Mutating a minibinder against a DUF3990 domain-containing protein

Target, a DUF3990 domain-containing protein: MKNLDIYHGTSKENAQNIISVGFKKSLNGDEYLGSGVYFFIEGVCCPITAGKRWAGSKYKNSAIAVIKAKINKEDCEILDLRVDENIKKFNAYKEYFYEKLKEENIALEIFPERRSNWGDKYKIANFIIDHAEIDVLIKNEHFPEVGCQLEQEQKIRAKVENCTIANVTNQSKILYTSVLML

Starting binder: SKTLRELMEEAREARENGDMEEFMDLLVRILLKKKALEKSGDMSDEEKADAKAAAAFVFRAMMNL

Structure prediction before any mutation:
């Protein structure tokens, strides 16, 4: 299978903007798996359902939409963190990165500006993902926004994953987009 | 200071020599150098190609650990 189907839940208004001008990367710098656009893919749950629930949670009083897009996997550098060996390799490199920073007494300030303590916790992993130009990063995750109503309302977290995500850092790899529902 | 091409060549040599500490050090230096060049905003077309090659080099090297 050469293509990967990716799904993005958002408001109807945002979906119309995305269709006309493309996806925008996060402006906050609080991303935890790189600076790209985060999508749901087939895996732990139906990605359309995950997109609907995410959009409903984030845009409570707005019409929502789910955007479907496609990526040609053969054209992408993909890091699939559902595979244990890939996790081991990434962590090994990350540990050497931290050791090198410590040895050279390089202050963490040289990385993206802190917008919160949350952002600071992920800055080195984000740096590696972004600067090794990994086009797509795949991981199983748990988000309260993908859960049932009570989980969303109370922001209940768990370590058992409830969705599969893809962070797409290079939008030029997206073949086309369409809106599944408004 | 060394160019991205020089750093990649040194990394290849370190790998062939079995010096994994030097290899990993060079992979880190490559990403830091790439970031510094991109922040300057003065990259030539050749430097842009080298930065893209360096990113691919590091990713593939990491995936072969």
């Amino acid at each position: 299978m050469k293509n990967l189907d990716i799904y993005h839940g958002t408001s109807k208004e945002n979906a119309q903007n995305i269709i006309s001008v493309g996806f925008k990367k996060s402006l906050n710098g609080d991303e935890y798996l790189g600076s790209g656009v985060y999508f749901f893919i087939e895996g732990v749950c139906c990605p359309i359902t995950a997109g609907k629930r995410w959009a409903g949670s984030k845009y409570k009083n707005s019409a929502i939409a789910v955007i479907k897009a496609k990526i040609n996997k053969e054209d992408c550098e993909i890091l699939d963190l559902r595979v244990d060996e890939n996790i081991k390799k990434f962590n090994a490199y990350k540990e050497y990165f931290y050791e090198k920073l410590k040895e050279e007494n390089i202050a963490l300030e040289i990385f993206p500006e802190r917008r919160s303590n949350w952002g600071d916790k992920y800055k080195i992993a984000n740096f590696i993902i972004d600067h090794a130009e990994i086009d797509v990063l795949i991981k199983n995750e748990h988000f309260p926004e993908v859960g049932c109503q009570l989980e969303q309302e109370q922001k209940i977290r768990a370590k058992v994953e409830n969705c599969t995500i893809a962070n797409v850092t290079n939008q030029s790899k997206i073949l086309y987009t369409s809106v599944l529902m408004l | 200071s060394k160019t991205l091409r020089e750093l990649m060549e040194e990394a290849r040599e370190a790998r062939e020599n079995g010096d994994m500490e030097e290899f990993m050090d060079l992979l880190v230096r490559i990403l830091l150098k790439k970031k510094a060049l991109e922040k300057s905003g003065d990259m030539s077309d050749e430097e842009k190609a080298d930065a893209k090659a360096a990113a691919a080099f590091v990713f593939r090297a990491m995936m072969n650990l």

All structures and outcomes here come from comparing computed models, not from measurement.

1. Problem: Predict the consequence of the binder mutation Lys52Gln for target engagement. Solution: Probably no change. In helix 3, Lys52 only grazes target Glu133, whereas glutamine hydrogen-bonds to it. Binder Lys34 meanwhile loses its salt bridge to that glutamate, so gain and loss may cancel. The starting binder remains the working design.

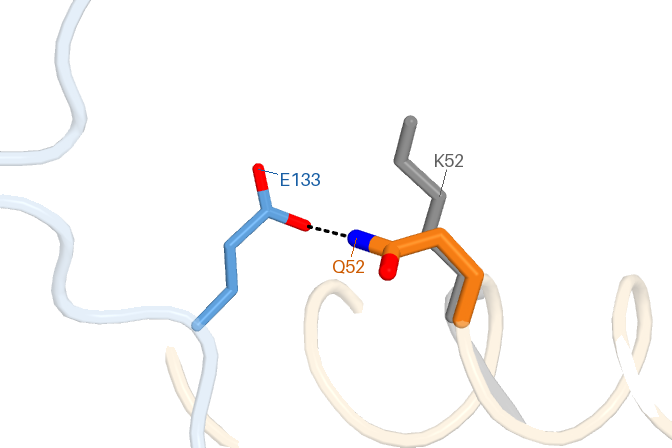
Lys52Gln beside target Glu133, with the old side chain gray, the new one orange and the target blue. The close-ups each come from a single predicted structure, whose polar contacts are dashed; a bond that most other predictions lack is treated as absent in the text.

2. Problem: Does Val58Lys/Arg60His weaken or strengthen the binder's grip? Solution: It greatly weakens the predicted grip and is discarded. In helix 3, Val58 rests against target Tyr93 and Arg60 forms a salt bridge with target Glu77. The mutant cannot be placed reliably on the target. Burying a lysine at a nonpolar contact could be costly, but neither mutation is tested alone.

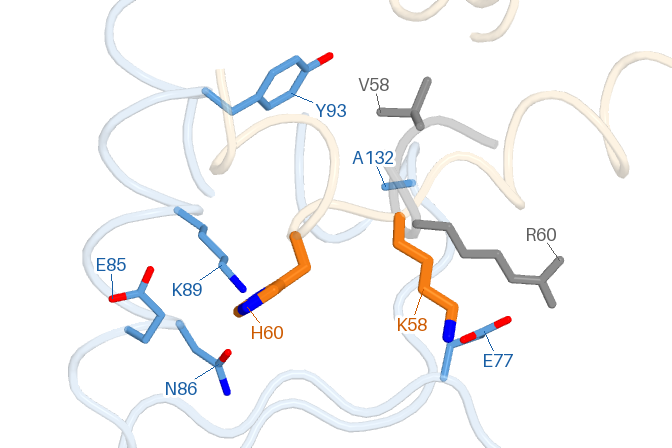
Val58Lys/Arg60His overlaid on the earlier pose, near target Glu77, Lys89 and Tyr93.

3. Problem: What would you expect if Lys34Arg/Leu65Val were applied? Solution: Expect much weaker binding, so the pair is dropped. Lys34, in helix 2, pairs with target Glu133 and hydrogen-bonds to the backbone of target His131. The terminal Leu65 brushes target Glu85, Lys89, Ala92 and Tyr93. Both mutations are conservative, and without a dependable model of the complex, the size of the loss goes unexplained.

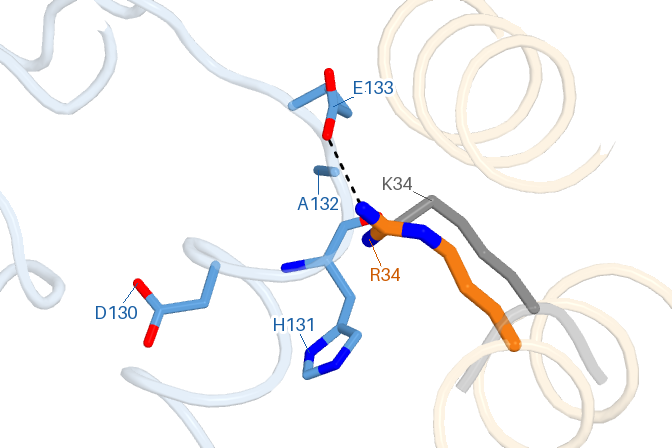
Lys34Arg beside target Asp130, His131, Ala132 and Glu133.

4. Problem: Predict how Leu32Lys/Phe59Ile affects engagement. Solution: Probably far weaker engagement, and the working design stands. Leu32 in helix 2 meets target Phe97, Phe111 and Phe127, while Phe59 in helix 3 covers target Glu77, Leu79 and Ile134. No convincing bound arrangement emerges for the mutant. A charge among aromatic rings, the loss of a broad ring at binder position 59, or both could be responsible.

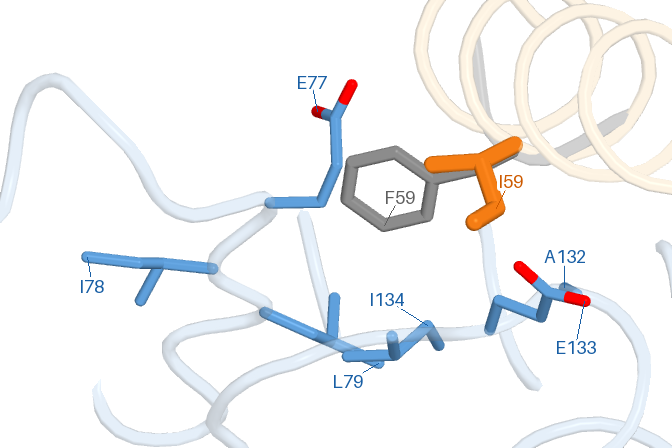
Phe59Ile overlaid on the earlier pose, near target Glu77, Leu79 and Ile134.

5. Problem: Would Leu27Thr/Glu38Arg loosen or tighten the grip? Solution: It is predicted to tighten it, and this mutant becomes the working design. Both sites lie in helix 2. Thr27 still contacts target Tyr93, with a hydrogen bond replacing leucine's backbone one. Arg38 keeps a hydrogen bond to target His131, adds packing against it, and removes a negative charge near target Glu133. Relieved repulsion is a plausible benefit, though either mutation could contribute. The gain comes despite binder Arg60 losing its bridge to target Glu77.

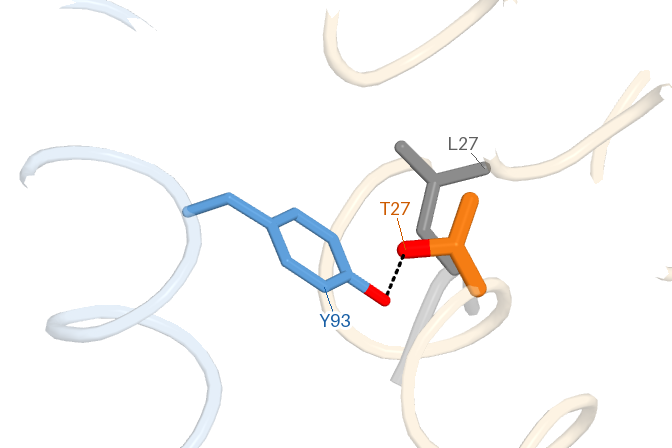
Leu27Thr beside target Tyr93.

6. Problem: What would you expect from Lys35His? Solution: Expect stronger binding, probably, and the mutation is carried forward. Like lysine, this helix 2 histidine lies against target Phe127 and His131, but it also hydrogen-bonds to the latter. A polar ring seems suited to these ring-bearing neighbors. Binder Arg38 also gains a salt bridge to target Asp130, and binder Leu32 trades target Phe97 for Leu101.

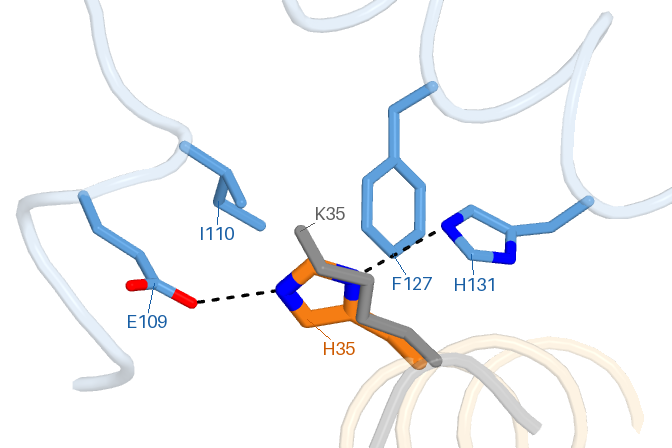
Lys35His among target Glu109, Ile110, Phe127 and His131.

7. Problem: Predict the consequence of Met62Tyr/Leu65Asp for engagement. Solution: Probably much weaker engagement, so neither mutation is kept. Met62 in helix 3 nestles against target Phe90 and Tyr93, and Leu65 now rests on target Lys89, Ala92 and Tyr93. The mutant's placement is too uncertain to assign contacts. This largely nonpolar patch may reject the rigid ring, the carboxylate or both.

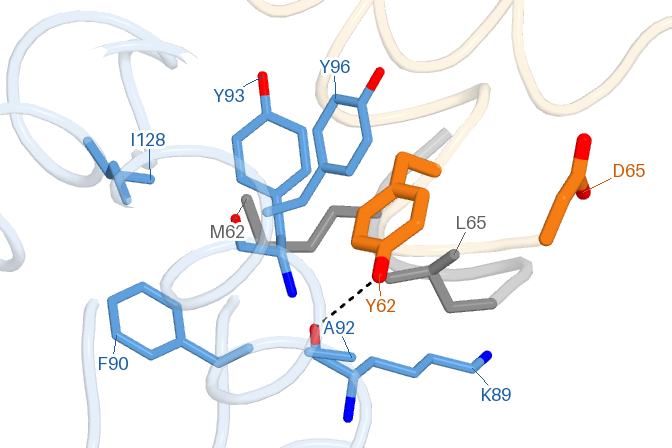
Met62Tyr/Leu65Asp near target Lys89, Phe90, Ala92 and Tyr93.

8. Problem: Does Leu32Ala weaken or strengthen the grip? Solution: It weakens the modelled grip, so leucine stays. From helix 2, Leu32 reaches target Leu101 and Phe127, whereas alanine contacts only target Ile110. Binder Arg38 also loses its bridge to target Asp130 and its packing against His131. A methyl group probably fills this hydrophobic space too poorly, and the effect may spread along the helix.

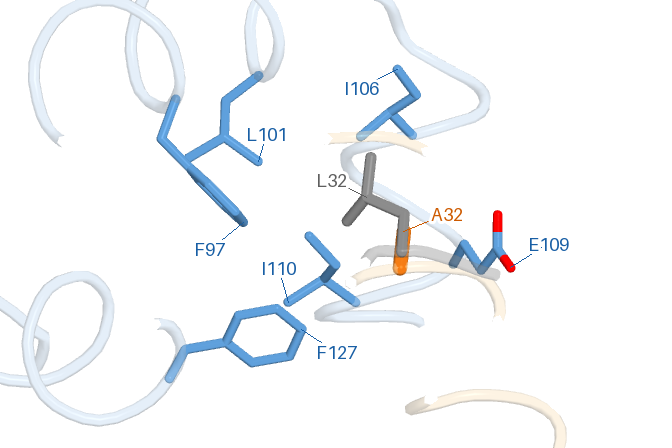
Leu32Ala among target Phe97, Leu101, Ile110 and Phe127.

9. Problem: What would you expect if Thr27Met/Val28Phe were applied to helix 2? Solution: Expect roughly unchanged binding, and the pair is not adopted. Met27 stays against target Tyr93, now with a backbone hydrogen bond. Phe28 keeps valine's contacts with target Tyr96, Phe97 and Lys100 and adds Leu101 and Ile106. Binder Leu32, however, loses target Leu101 and Phe127, so packing may be redistributed more than improved.

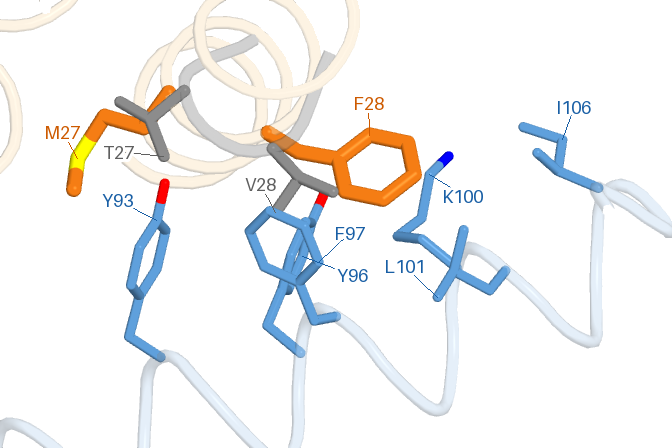
Thr27Met/Val28Phe near target Tyr93, Phe97, Leu101 and Ile106.

10. Problem: Predict how Met62Trp affects engagement. Solution: Probably far weaker engagement, so methionine stays. Tryptophan retains the helix 3 contacts with target Phe90 and Tyr93 and adds Leu79, Lys89, Ile128 and Ile134, while binder Leu65 loses target Ala92 and Tyr93. The contacts alone do not explain so large a drop. A bulky, rigid ring may crowd a site that suits flexible methionine, which would also fit the Met62Tyr/Leu65Asp result.

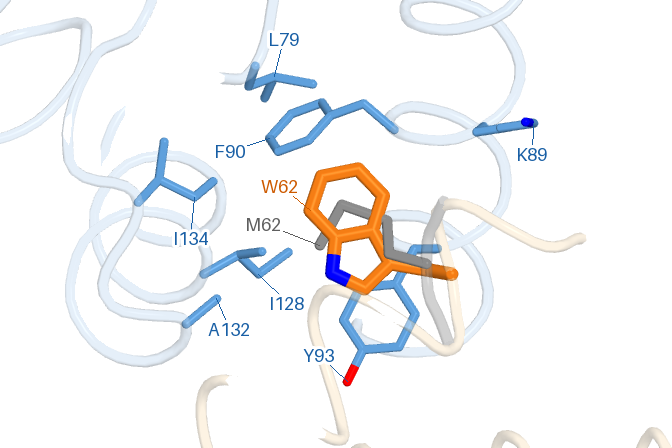
Met62Trp among target Leu79, Phe90, Tyr93, Ile128 and Ile134.

11. Problem: Would Arg15Gln/Thr27Met loosen or tighten the grip? Solution: Neither, as the predicted grip is essentially unchanged, and the working design stands. Binder position 15, in helix 1, has no lasting target contact with either side chain. Met27 again keeps the packing against target Tyr93 and bonds through the backbone, suggesting that threonine's hydroxyl is not essential.

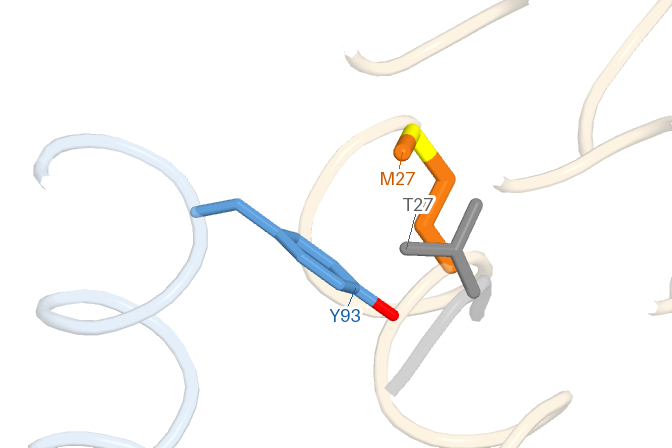
Thr27Met beside target Tyr93.

12. Problem: What would you expect from Glu21Asn? Solution: Expect about the same binding, so the mutation is left out. At this helix 2 position, glutamate and asparagine alike only skim target Tyr96. The charge probably matters little at the rim of the interface.

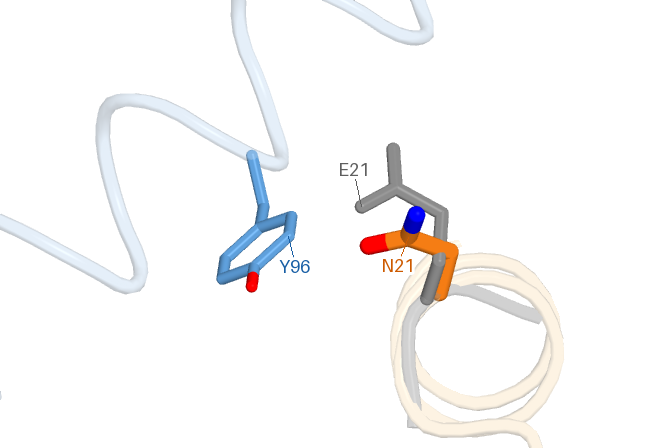
Glu21Asn beside target Tyr96.

13. Problem: Predict the consequence of Arg38Lys/Lys52Asn for engagement. Solution: Probably weaker engagement, and the pair is discarded. Arg38 bridges to target Asp130 and leans on His131, but lysine holds no stable contact despite its identical charge. Binder position 52 only grazes target Glu133 before and after. The contacts thus suggest that arginine's reach and flat guanidinium group matter, although that mutation is not isolated.

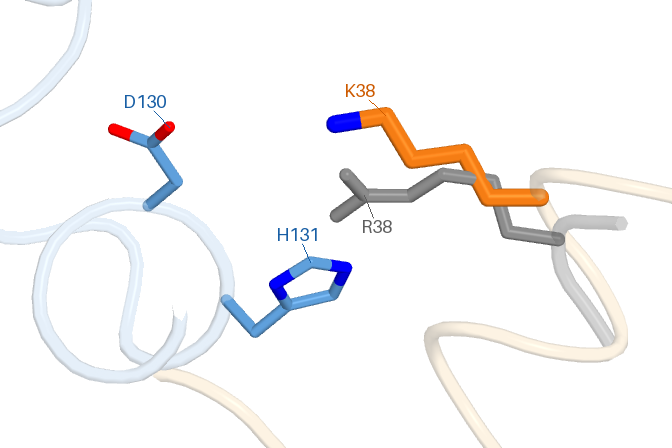
Arg38Lys beside target Asp130 and His131.

14. Problem: Does Val28Phe/Arg60His weaken or strengthen the grip? Solution: It strengthens the predicted grip, and both mutations enter the working design. Phe28 keeps target Phe97 and Lys100, gives up Tyr96, and reaches the hydrophobic Leu101 and Ile106. Binder Arg29 gains a salt bridge to target Glu104, though it also nears the like-charged Lys100. His60 has no lasting contact, giving up arginine's bridge to target Glu77, which comes and goes between models. Thr27Met/Val28Phe makes similar new contacts without benefit, so they do not fully explain the gain, and neither mutation earns sole credit. The result does make Val58Lys the likelier culprit in mutant 2.

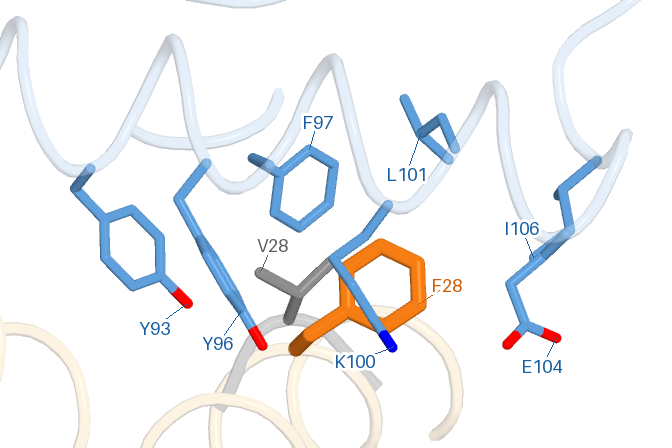
Val28Phe among target Phe97, Lys100, Leu101, Glu104 and Ile106.

15. Problem: What would you expect if Met8Arg/Ala56Ser were applied? Solution: Expect roughly unchanged binding, so neither is kept. Binder position 8, in helix 1, makes no persistent contact either way. In helix 3, serine turns alanine's glancing touch on target Glu77 into a hydrogen bond, while binder Lys34 loses its bond to the backbone of target His131.

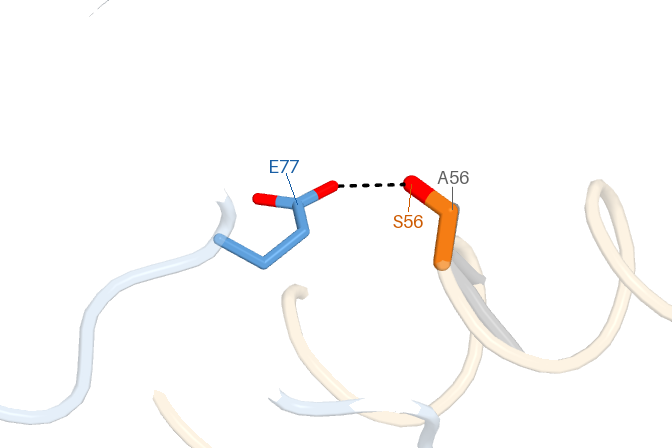
Ala56Ser beside target Glu77.

16. Problem: Predict how Asp42Asn/Ala56Ser affects engagement. Solution: Probably no change, and the working design stands. Binder loop position 42 has no stable target contact before or after. Ser56 again hydrogen-bonds to target Glu77, this time with nothing lost elsewhere. The bond may simply replace ones that both groups would make with water.

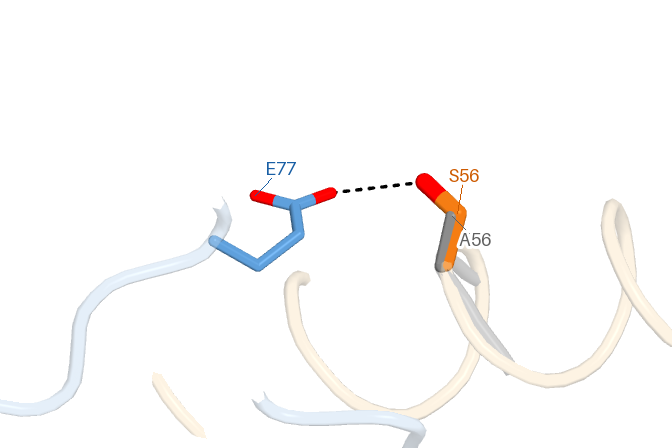
Ala56Ser with target Glu77.

The best design overall is mutant 14, which carries Leu27Thr/Val28Phe/Lys35His/Glu38Arg/Arg60His and is predicted to bind far better than the starting binder.

Final binder: SKTLRELMEEAREARENGDMEEFMDLTFRILLKKHALRKSGDMSDEEKADAKAAAAFVFHAMMNL

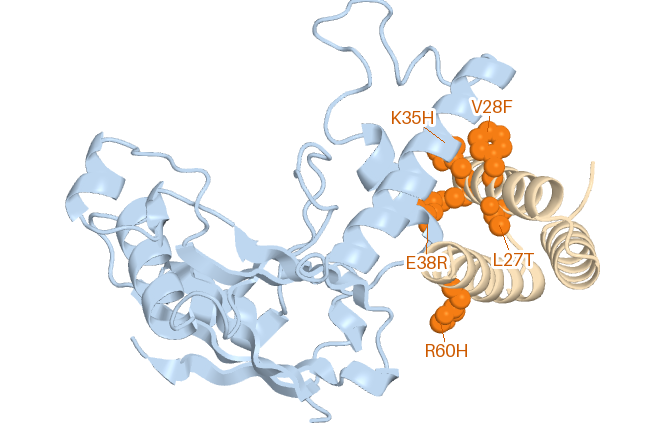
The final complex, with the target pale blue, the binder pale orange and side chains that differ from the start as orange spheres.

The predictions favor a hydrophobic face on binder helices 2 and 3. In helix 2, Met24, Thr27 and Leu31 gather around target Tyr93, with methionine also tolerated at 27. Phe28 reaches target Leu101 and Ile106, and position 32 prefers leucine to alanine, at least alongside Val28. In helix 3, Phe59 covers target Leu79 and Ile134, and flexible Met62 fits against target Phe90 and Tyr93.

Beside that face, the models favor polar partners for the target's Asp130 to Glu133 stretch: binder Lys34 for Glu133, His35 for His131, and Arg38 for Asp130. Extra hydrogen bonds from binder positions 52 and 56 bring no evident gain.

The predictions argue against tryptophan at binder position 62. Less certainly, because these mutations come in pairs, they also disfavor charges at 32, 58 and 65, tyrosine at 62, lysine at 38, and replacing Lys34 or Phe59.